# Editing a minibinder against RnfH

The target was protein RnfH from Laribacter hongkongensis. Its site spanned several strands, the neighbouring loops and a helix, mixing hydrophobic side chains with many basic ones.

Target sequence: MATTDDISVEVAYALPERQSLVRLKVPAGTTARDAIGLSGLLDQYPGIDADTMKIGIFSRPVKADTVLREHDRVEIYRPLIADPKAVRRARAEAGKAMKKGGGDGDTP

Starting 90-residue minibinder: MKLDKRLLEAAKRYILNEYGVEPKEIFAAVPEDADPNAETVHIVFDDGDGDLIVLRYDFNTGEFTPVSDDEADDVLENAIFIPLRLYANQ

A model of the two together, with the target as the first chain:
């Protein structure tokens, strides 16, 4: 049960097709990691790896042990599952350079 | 540096105009130690053919610029990717 000396924070997570936002009242001194645990989002989205997840507050990457302030919004980011070599090889085979503006190393 | 709905919508317009696509996701790519006052940010999207395109956005001018292959590789290997969908309702 929240009290008047708690702080109000939010936790957000986005997939390509939807976004979850959870609003919480937590004690002062709560960290980003704590708020994510309290949000239930780790149970709702098993793909989030709590040990390796990248997080931020208002577009700024932060450490999970960051202490939250009133009205902070914790954002859980997804890893980009791209193999850069595979992606760039596919681009080369598909007629690269025309779309990227032809960076020096990209147009031999 | 402010990731918001304006940036998302500007990116959608630029990408449609210059690449002819409406990607399912658009990411901001930022270093782990991002400067909150940074004047530029990288933008990443899939061009619909499985190729990841990296742009640089300048907050002062509102302009997008494609980046060199080496810069794109560095971004794709090292940045934290922030889906701009997080700001669609702001």
């Amino acid at each position: 049960m929240a009290t008047t000396d708690d702080i109000s924070v939010e936790v957000a997570y986005a997939l390509p097709e939807r976004q979850s936002l959870v609003r919480l009242k937590v004690p002062a001194g709560t960290t980003a990691r704590d708020a994510i645990g309290l949000s239930g989002l780790l149970d709702q989205y098993p793909g989030i790896d709590a040990d390796t997840m990248k997080i931020g507050i208002f577009s700024r990457p932060v450490k999970a042990d960051t202490v939250l302030r009133e009205h902070d919004r914790v954002e859980i980011y997804r890893p980009l599952i791209a193999d850069p070599k595979a992606v760039r090889r596919a681009r080369a085979e598909a007629g690269k350079a025309m779309k990227k503006g032809g960076g020096d190393g990209d147009t031999p | 540096m402010k990731l918001d709905k304006r940036l998302l919508e500007a990116a959608k317009r630029y990408i449609l105009n210059e690449y002819g696509v409406e990607p399912k996701e658009i990411f901001a790519a930022v270093p782990e130690d991002a400067d909150p006052n940074a004047e530029t940010v990288h933008i990443v999207f899939d061009d619909g053919d499985g190729d990841l395109i990296v742009l640089r956005y300048d907050f002062n001018t509102g302009e997008f610029t494609p980046v060199s292959d080496d810069e794109a590789d560095d971004v794709l290997e090292n940045a934290i990717f922030i889906p701009l969908r997080l700001y669609a309702n702001q």

All structures and outcomes here were computed, and none was tested experimentally. Each design was compared with its parent, the best design up to that point.

## 1. Val30Ser+Asp47Glu

Predicted engagement of the target by Val30Ser+Asp47Glu probably waned, and the parent was kept. Strand residue 30 lay against target Pro61 as either valine or serine, though a small hydroxyl may have suited the nonpolar ring less well. Loop residue 47 had no lasting contact in either form.

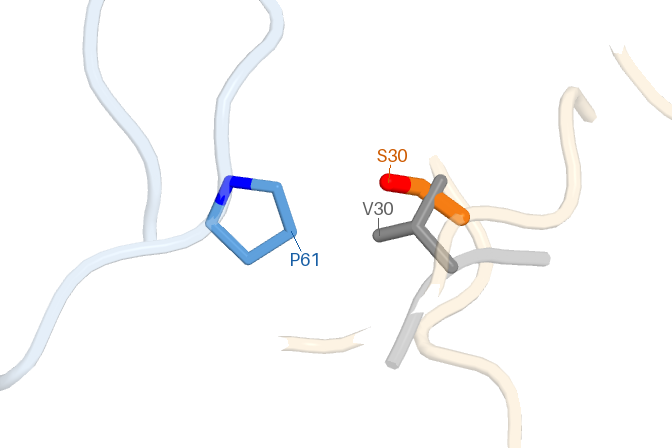
Val30Ser beside target Pro61, with the old side chain gray, the new one orange and target residues blue. Here and below, any dashes link polar atoms that lie close in one sampled model; the text follows the consensus of the predictions, so the two can differ.

## 2. Asp51Trp+Glu77Trp+Tyr87His

Asp51Trp+Glu77Trp+Tyr87His on the target: a large predicted impairment. The variant could not be placed reliably. In the parent, loop residue Tyr87 had hydrogen-bonded to target Ser59 and Glu75, Asp51 had touched target Arg91, and helical Glu77 had no steady partner. A shorter histidine might have missed those bonds, but either tryptophan could also have contributed.

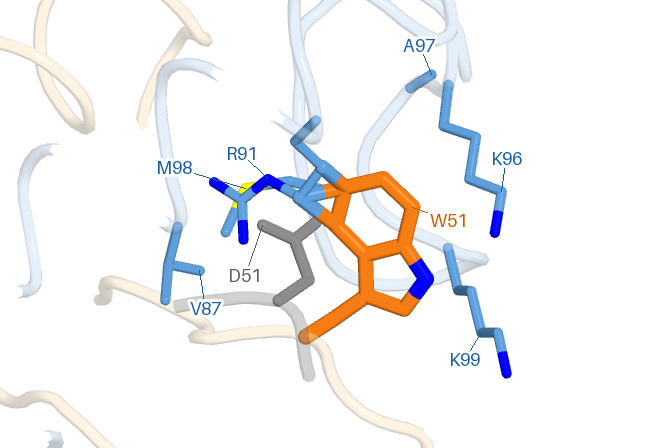
Asp51Trp with target Val87, Arg91 and Met98.

## 3. Glu25Tyr+Pro36Thr+Asp73Glu+Leu86Tyr

Status of Glu25Tyr+Pro36Thr+Asp73Glu+Leu86Tyr: predicted affinity fell far below the parent's. No trustworthy arrangement emerged. Previously, Glu25 and Asp73 had formed salt bridges with target Arg78 and Arg88, Pro36 had met target Arg60, and Leu86 had nestled among target Ala12, Ala14, Glu75 and Tyr77. Lost charge at 25 or crowding at 86 were plausible causes.

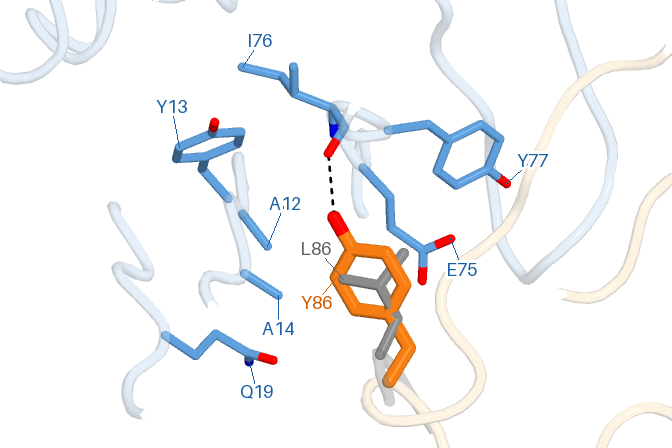
Leu86Tyr with target Ala12, Ala14, Glu75 and Tyr77.

## 4. Leu3Asn+Leu52Met+Arg85Trp

Modelled engagement intensified with Leu3Asn+Leu52Met+Arg85Trp, which became the parent. The binder shifted, and Asn3 gave up leucine's contact with target Ser59. Strand residue Met52 settled against target Leu80, which leucine had only grazed. Loop residue Trp85 kept two of arginine's backbone partners, target Leu15 and Pro16, and lay along target Glu17, Arg18 and Gln19. Better packing may have outweighed the loss.

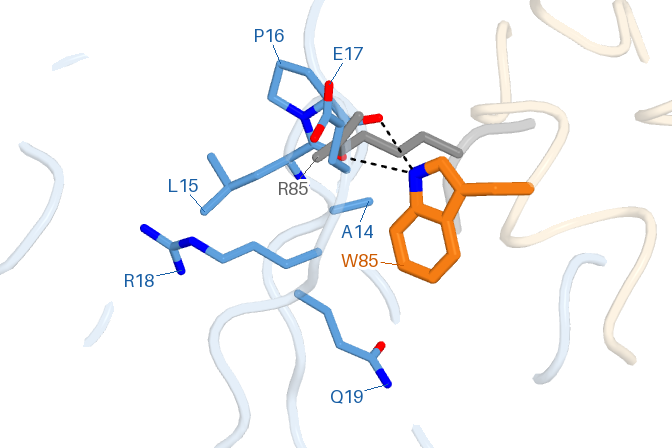
Arg85Trp with target Ala14 through Gln19.

## 5. Asp49Glu+Met52Tyr+Trp85Gln

Asp49Glu+Met52Tyr+Trp85Gln was predicted to impair binding. Gln85 held none of tryptophan's contacts, and loop residue 49 lost its backbone hydrogen bond to target Arg91. Tyr52 stayed on target Leu80 and added a bond from its backbone to target Arg88, apparently too little to compensate.

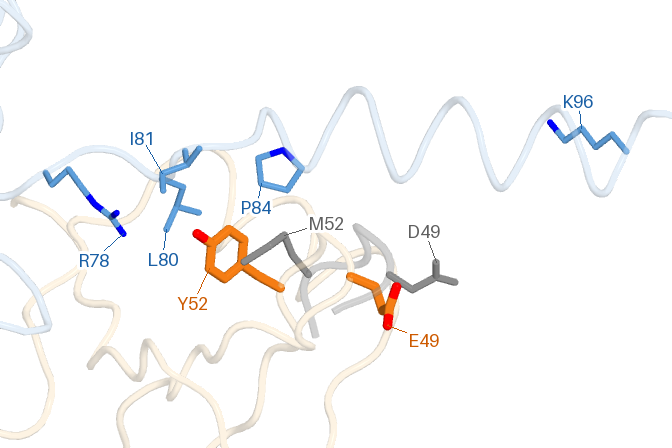
Met52Tyr and Asp49Glu with target Leu80, Ile81, Pro84 and Lys96.

## 6. Glu25Asp+Ala34Pro

Status of Glu25Asp+Ala34Pro: computed affinity diminished versus the parent. The shorter Asp25 still touched target Pro16 but no longer paired with target Arg78. Loop residue 34 newly reached target Pro61, while binder Glu32 parted from target Lys54. The lost salt bridges may have mattered, though neither edit was isolated.

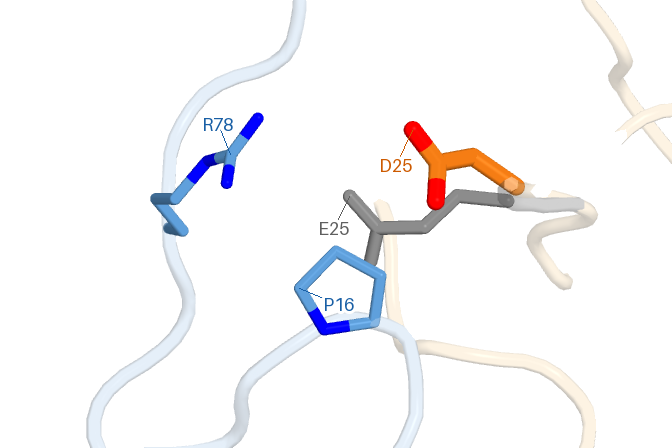
Glu25Asp with target Pro16 and Arg78.

## 7. Asn3Leu+Glu25Asp

Predicted engagement by Asn3Leu+Glu25Asp intensified greatly, and both edits were carried forward. The restored Leu3 regained target Ser59, and this time Asp25 kept the salt bridge to target Arg78. In a shifted pose, binder Phe27, Pro36 and Met52 picked up target Arg78, Arg60 and Pro84, respectively. The gain may have reflected this broader reseating.

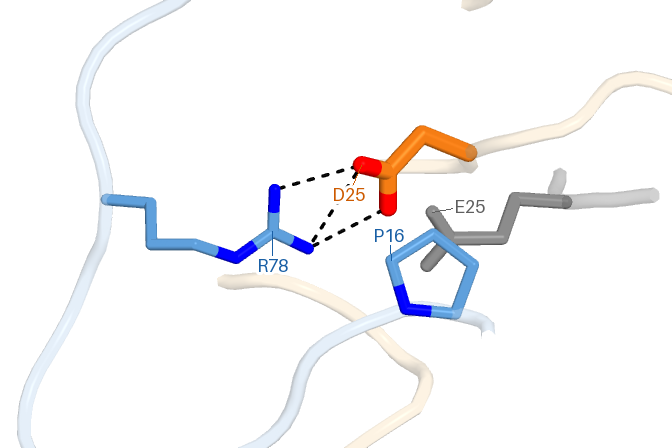
Glu25Asp beside target Pro16 and Arg78.

## 8. Lys24Val+Ala88Leu

Lys24Val+Ala88Leu on the target: a predicted impairment. Leu88 reached target Glu17 and Arg18, whereas alanine had only brushed target Gln19, but Val24 largely lost lysine's contact with target Pro16. The binder moved, separating its Phe27 from target Arg78 and its Met52 from target Leu80, perhaps at greater cost than the new contacts repaid.

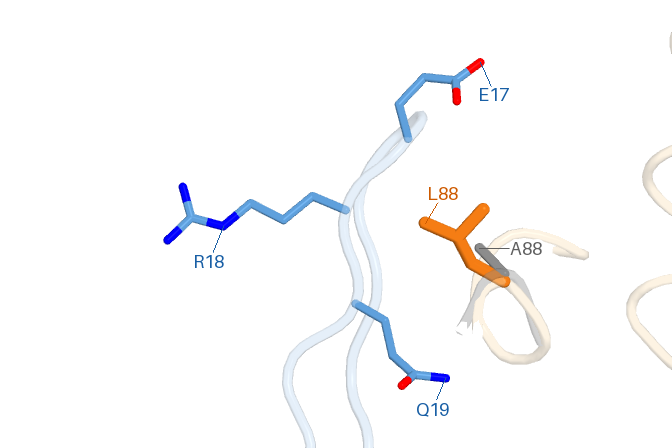
Ala88Leu with target Glu17, Arg18 and Gln19, the old binder overlaid on the new pose.

## 9. Ala10Leu+Val21Ile+Met52Tyr

Status of Ala10Leu+Val21Ile+Met52Tyr: predicted affinity was about the same, so the parent stayed. Residues 10 and 21 remained off the interface. Tyr52 kept methionine's contact with target Leu80 and hydrogen-bonded to the backbone of target Ile81 and Ala82. The pose shifted and binder Pro36 left target Arg60, possibly offsetting those bonds.

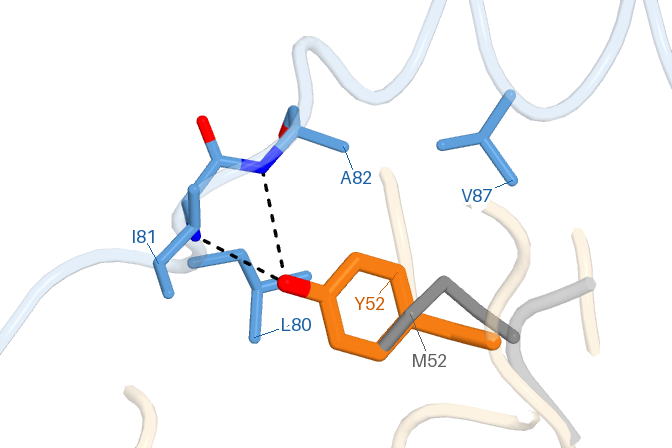
Met52Tyr with target Leu80, Ile81, Ala82 and Val87, the old binder overlaid on the new pose.

## 10. Pro23Asp+Met52Tyr

Modelled engagement by Pro23Asp+Met52Tyr persisted essentially unchanged. Loop residue 23 had no steady partner before or after. Tyr52 covered target Leu80 and Pro84, as methionine had, and again bonded to the target backbone. The contacts did not explain why these additions brought no gain.

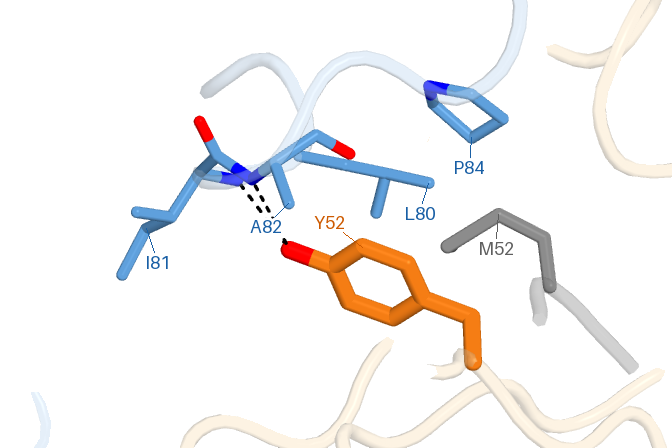
Met52Tyr with target Leu80, Ile81, Ala82 and Pro84.

## 11. Pro36Glu+Asp49Glu+Trp85Phe

Pro36Glu+Asp49Glu+Trp85Phe was predicted to impair binding. Glu49 turned a glancing contact with target Arg91 into a salt bridge, and Phe85 stayed on target Pro16. Glu36 lost proline's contact with target Arg60 despite the complementary charge, suggesting that loop shape could have mattered more there.

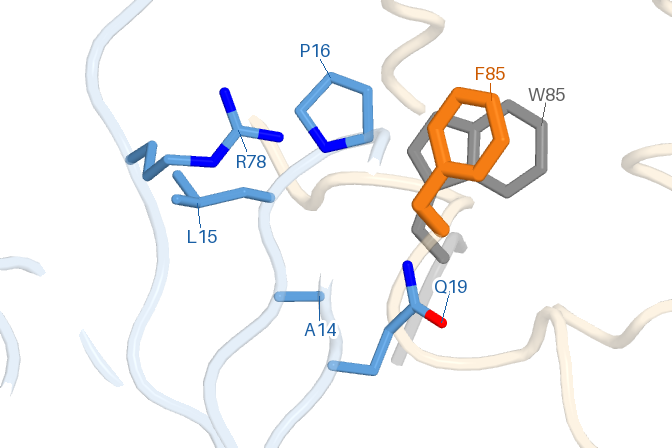
Trp85Phe with target Ala14, Leu15, Pro16 and Gln19.

## 12. Lys2Arg+Trp85Gln

Status of Lys2Arg+Trp85Gln: expected affinity was retained, and so was the parent. Residue 2 stayed clear of the target. Gln85 kept tryptophan's contact with target Pro16 and added target Ala14 and Gln19. Glutamine had found no steady contact in design 5, so its fit seemed to depend on context.

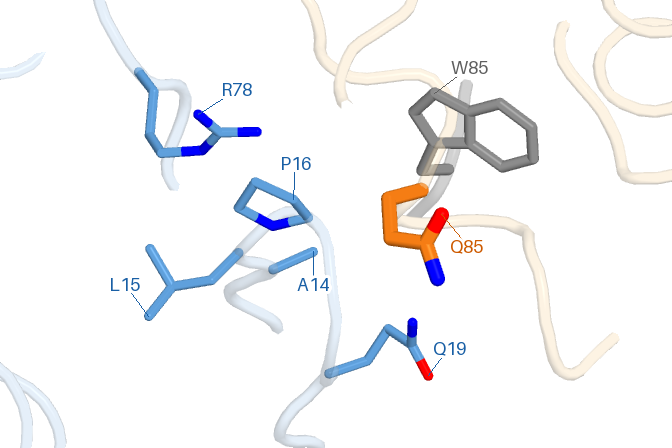
Trp85Gln with target Ala14, Pro16 and Gln19.

## 13. Lys24Pro+Asp49Glu+Asp51Asn+Met52Tyr

Predicted engagement held roughly level with Lys24Pro+Asp49Glu+Asp51Asn+Met52Tyr. Pro24 preserved contact with target Pro16, and residue 49 remained marginal. Asn51, closer to the target than aspartate had been, bonded to the backbone of target Arg91, and Tyr52 to that of target Ile81. As in design 9, the pose shifted and binder Pro36 left target Arg60.

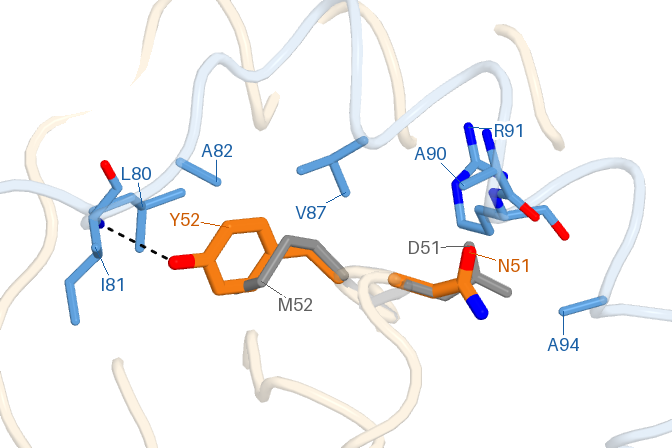
Met52Tyr and Asp51Asn with target Leu80, Ile81, Ala90 and Arg91, the old binder overlaid on the new pose.

## 14. Asp25Glu+Trp85Met

Asp25Glu+Trp85Met on the target: a severe predicted impairment. Glu25 kept target Pro16 and Arg78, while residue 85 moved from target Pro16 to Ala14. In the altered pose, binder Phe27, Met52 and Ile82 lost target Arg78, Pro84 and Ser59, respectively. This partial undoing of design 7's packing may have driven the drop.

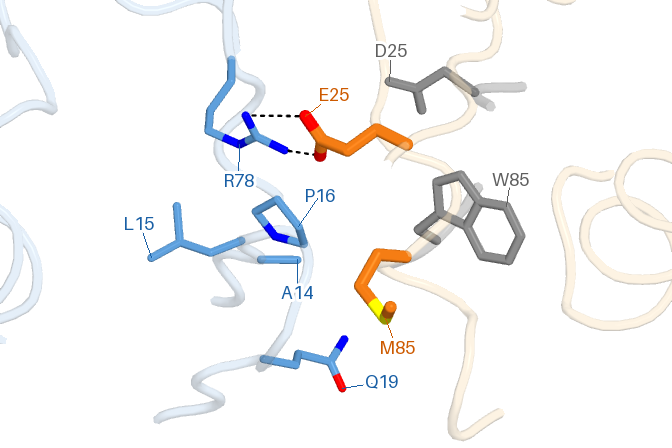
Trp85Met and Asp25Glu with target Ala14, Pro16 and Arg78.

## 15. Glu9Leu+Asp51Tyr+Asp74Glu+Trp85Met

Status of Glu9Leu+Asp51Tyr+Asp74Glu+Trp85Met: computed affinity stayed near the parent's. Helical residues 9 and 74 made no lasting contacts. Tyr51 spread over target Val87, Arg88, Arg91 and Met98, far beyond aspartate's reach, without evident benefit. Met85 remained on target Pro16, suggesting that methionine alone did not explain design 14.

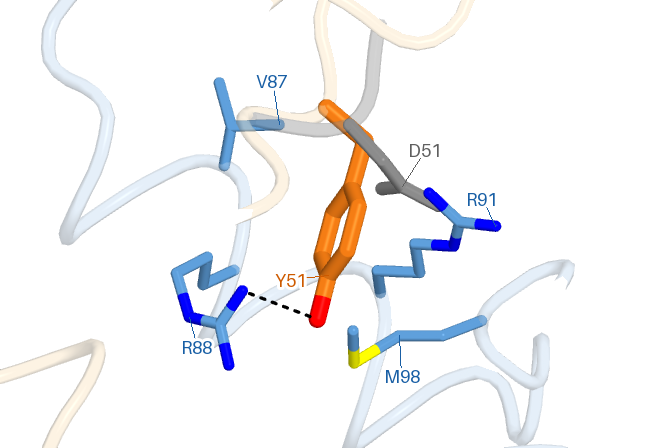
Asp51Tyr with target Val87, Arg88, Arg91 and Met98, the old binder overlaid on the new pose.

## 16. Leu3Trp+Pro36Tyr+Phe81Met

Modelled engagement by Leu3Trp+Pro36Tyr+Phe81Met waned. The edited residues kept their respective partners, target Ser59, Arg60 and Leu80, and Tyr36 added a hydrogen bond. Binder Tyr87 lost its packing against target Glu75. Methionine may have covered target Leu80 less well than a flat ring, but the contacts gave no clear cause.

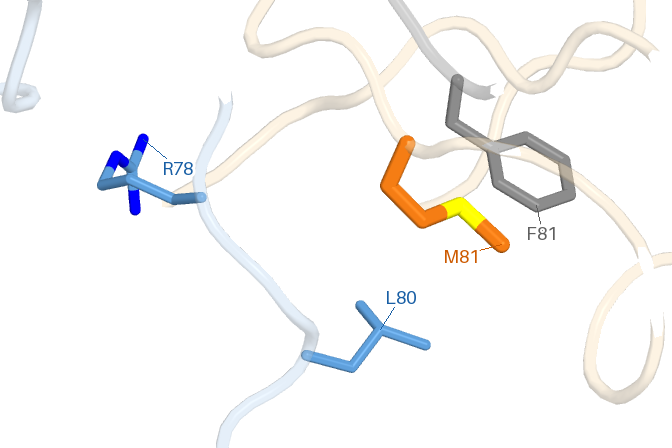
Phe81Met with target Arg78 and Leu80.

## 17. Lys2Arg+Ala10Leu+Asp51Asn+Met52Tyr

Lys2Arg+Ala10Leu+Asp51Asn+Met52Tyr on the target: a slight predicted improvement, making it the parent. Residues 2 and 10 stayed off the interface, and residue 51 skimmed target Val87 instead of Arg88. In a shifted pose, Tyr52 kept target Leu80 and traded target Pro84 for a bond to the backbone of target Ile81. That bond had also appeared in level designs, so it could not take the credit alone.

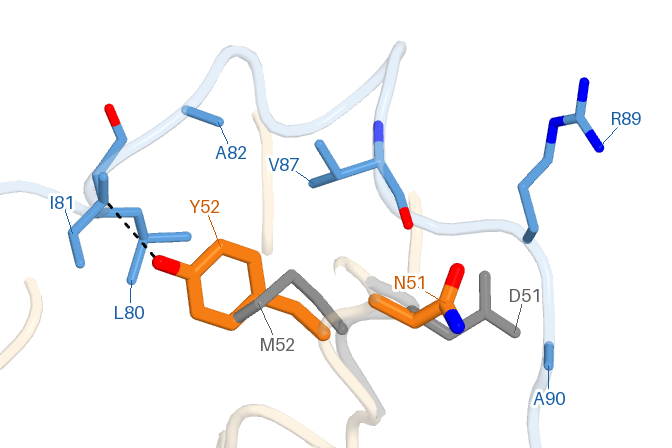
Met52Tyr and Asp51Asn with target Leu80, Ile81 and Val87, the old binder overlaid on the new pose.

## 18. Asp25Glu+Asn51Tyr+Asp69Glu

Status of Asp25Glu+Asn51Tyr+Asp69Glu: predicted affinity was about unchanged, and the parent stayed. Glu25 kept the bridge to target Arg78, Tyr51 extended to target Arg91 and Met98, and helical residue 69 switched from target Arg88 to Arg91. Binder Asp73 and Glu77 lost their bridges to target Arg88 and Lys85, so gains and losses may have cancelled.

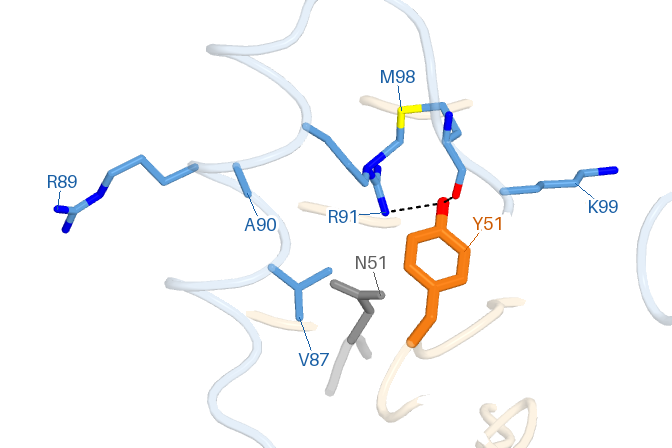
Asn51Tyr with target Val87, Arg91 and Met98.

## The best design and what the target wanted

Design 17 was best overall and was predicted to bind far better than the start. It carried Lys2Arg+Ala10Leu+Glu25Asp+Asp51Asn+Leu52Tyr+Arg85Trp.

Final sequence: MRLDKRLLELAKRYILNEYGVEPKDIFAAVPEDADPNAETVHIVFDDGDGNYIVLRYDFNTGEFTPVSDDEADDVLENAIFIPLWLYANQ

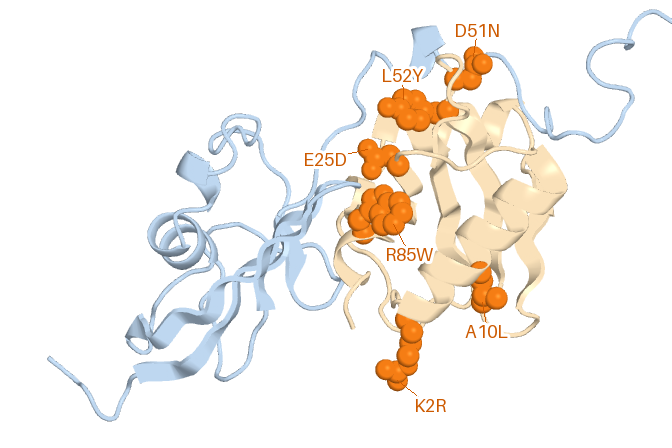
The final complex, with the target pale blue, the binder pale orange and side chains that differ from the start as orange spheres.

The predictions favored a hydrophobic centre: binder Ile80, Ile82, Pro83 and Leu86 around target Tyr77, and binder Phe27, Phe81 and tyrosine or methionine at 52 on target Leu80. Beside it, binder Tyr87 hydrogen-bonded to target Ser59 and Glu75, while nonpolar Leu3, Pro36 and Val30 covered target Ser59, Arg60 and Pro61.

The favored design also met the target's basic residues with acids: binder Asp69 and Asp73 at target Arg88, binder Glu77 at target Lys85, and binder Asp25 at target Arg78. The choice between aspartate and glutamate at 25 depended on accompanying edits. Binder position 85 did best in contact with target Pro16, as tryptophan or, in some settings, glutamine or methionine.

The predictions argued against combinations that enlarged binder Leu86, removed the acid at 25, or replaced Tyr87 or Pro36, although none of these edits was tested alone. Extra contacts from binder position 51 toward the target's C-terminal stretch brought no clear predicted gain.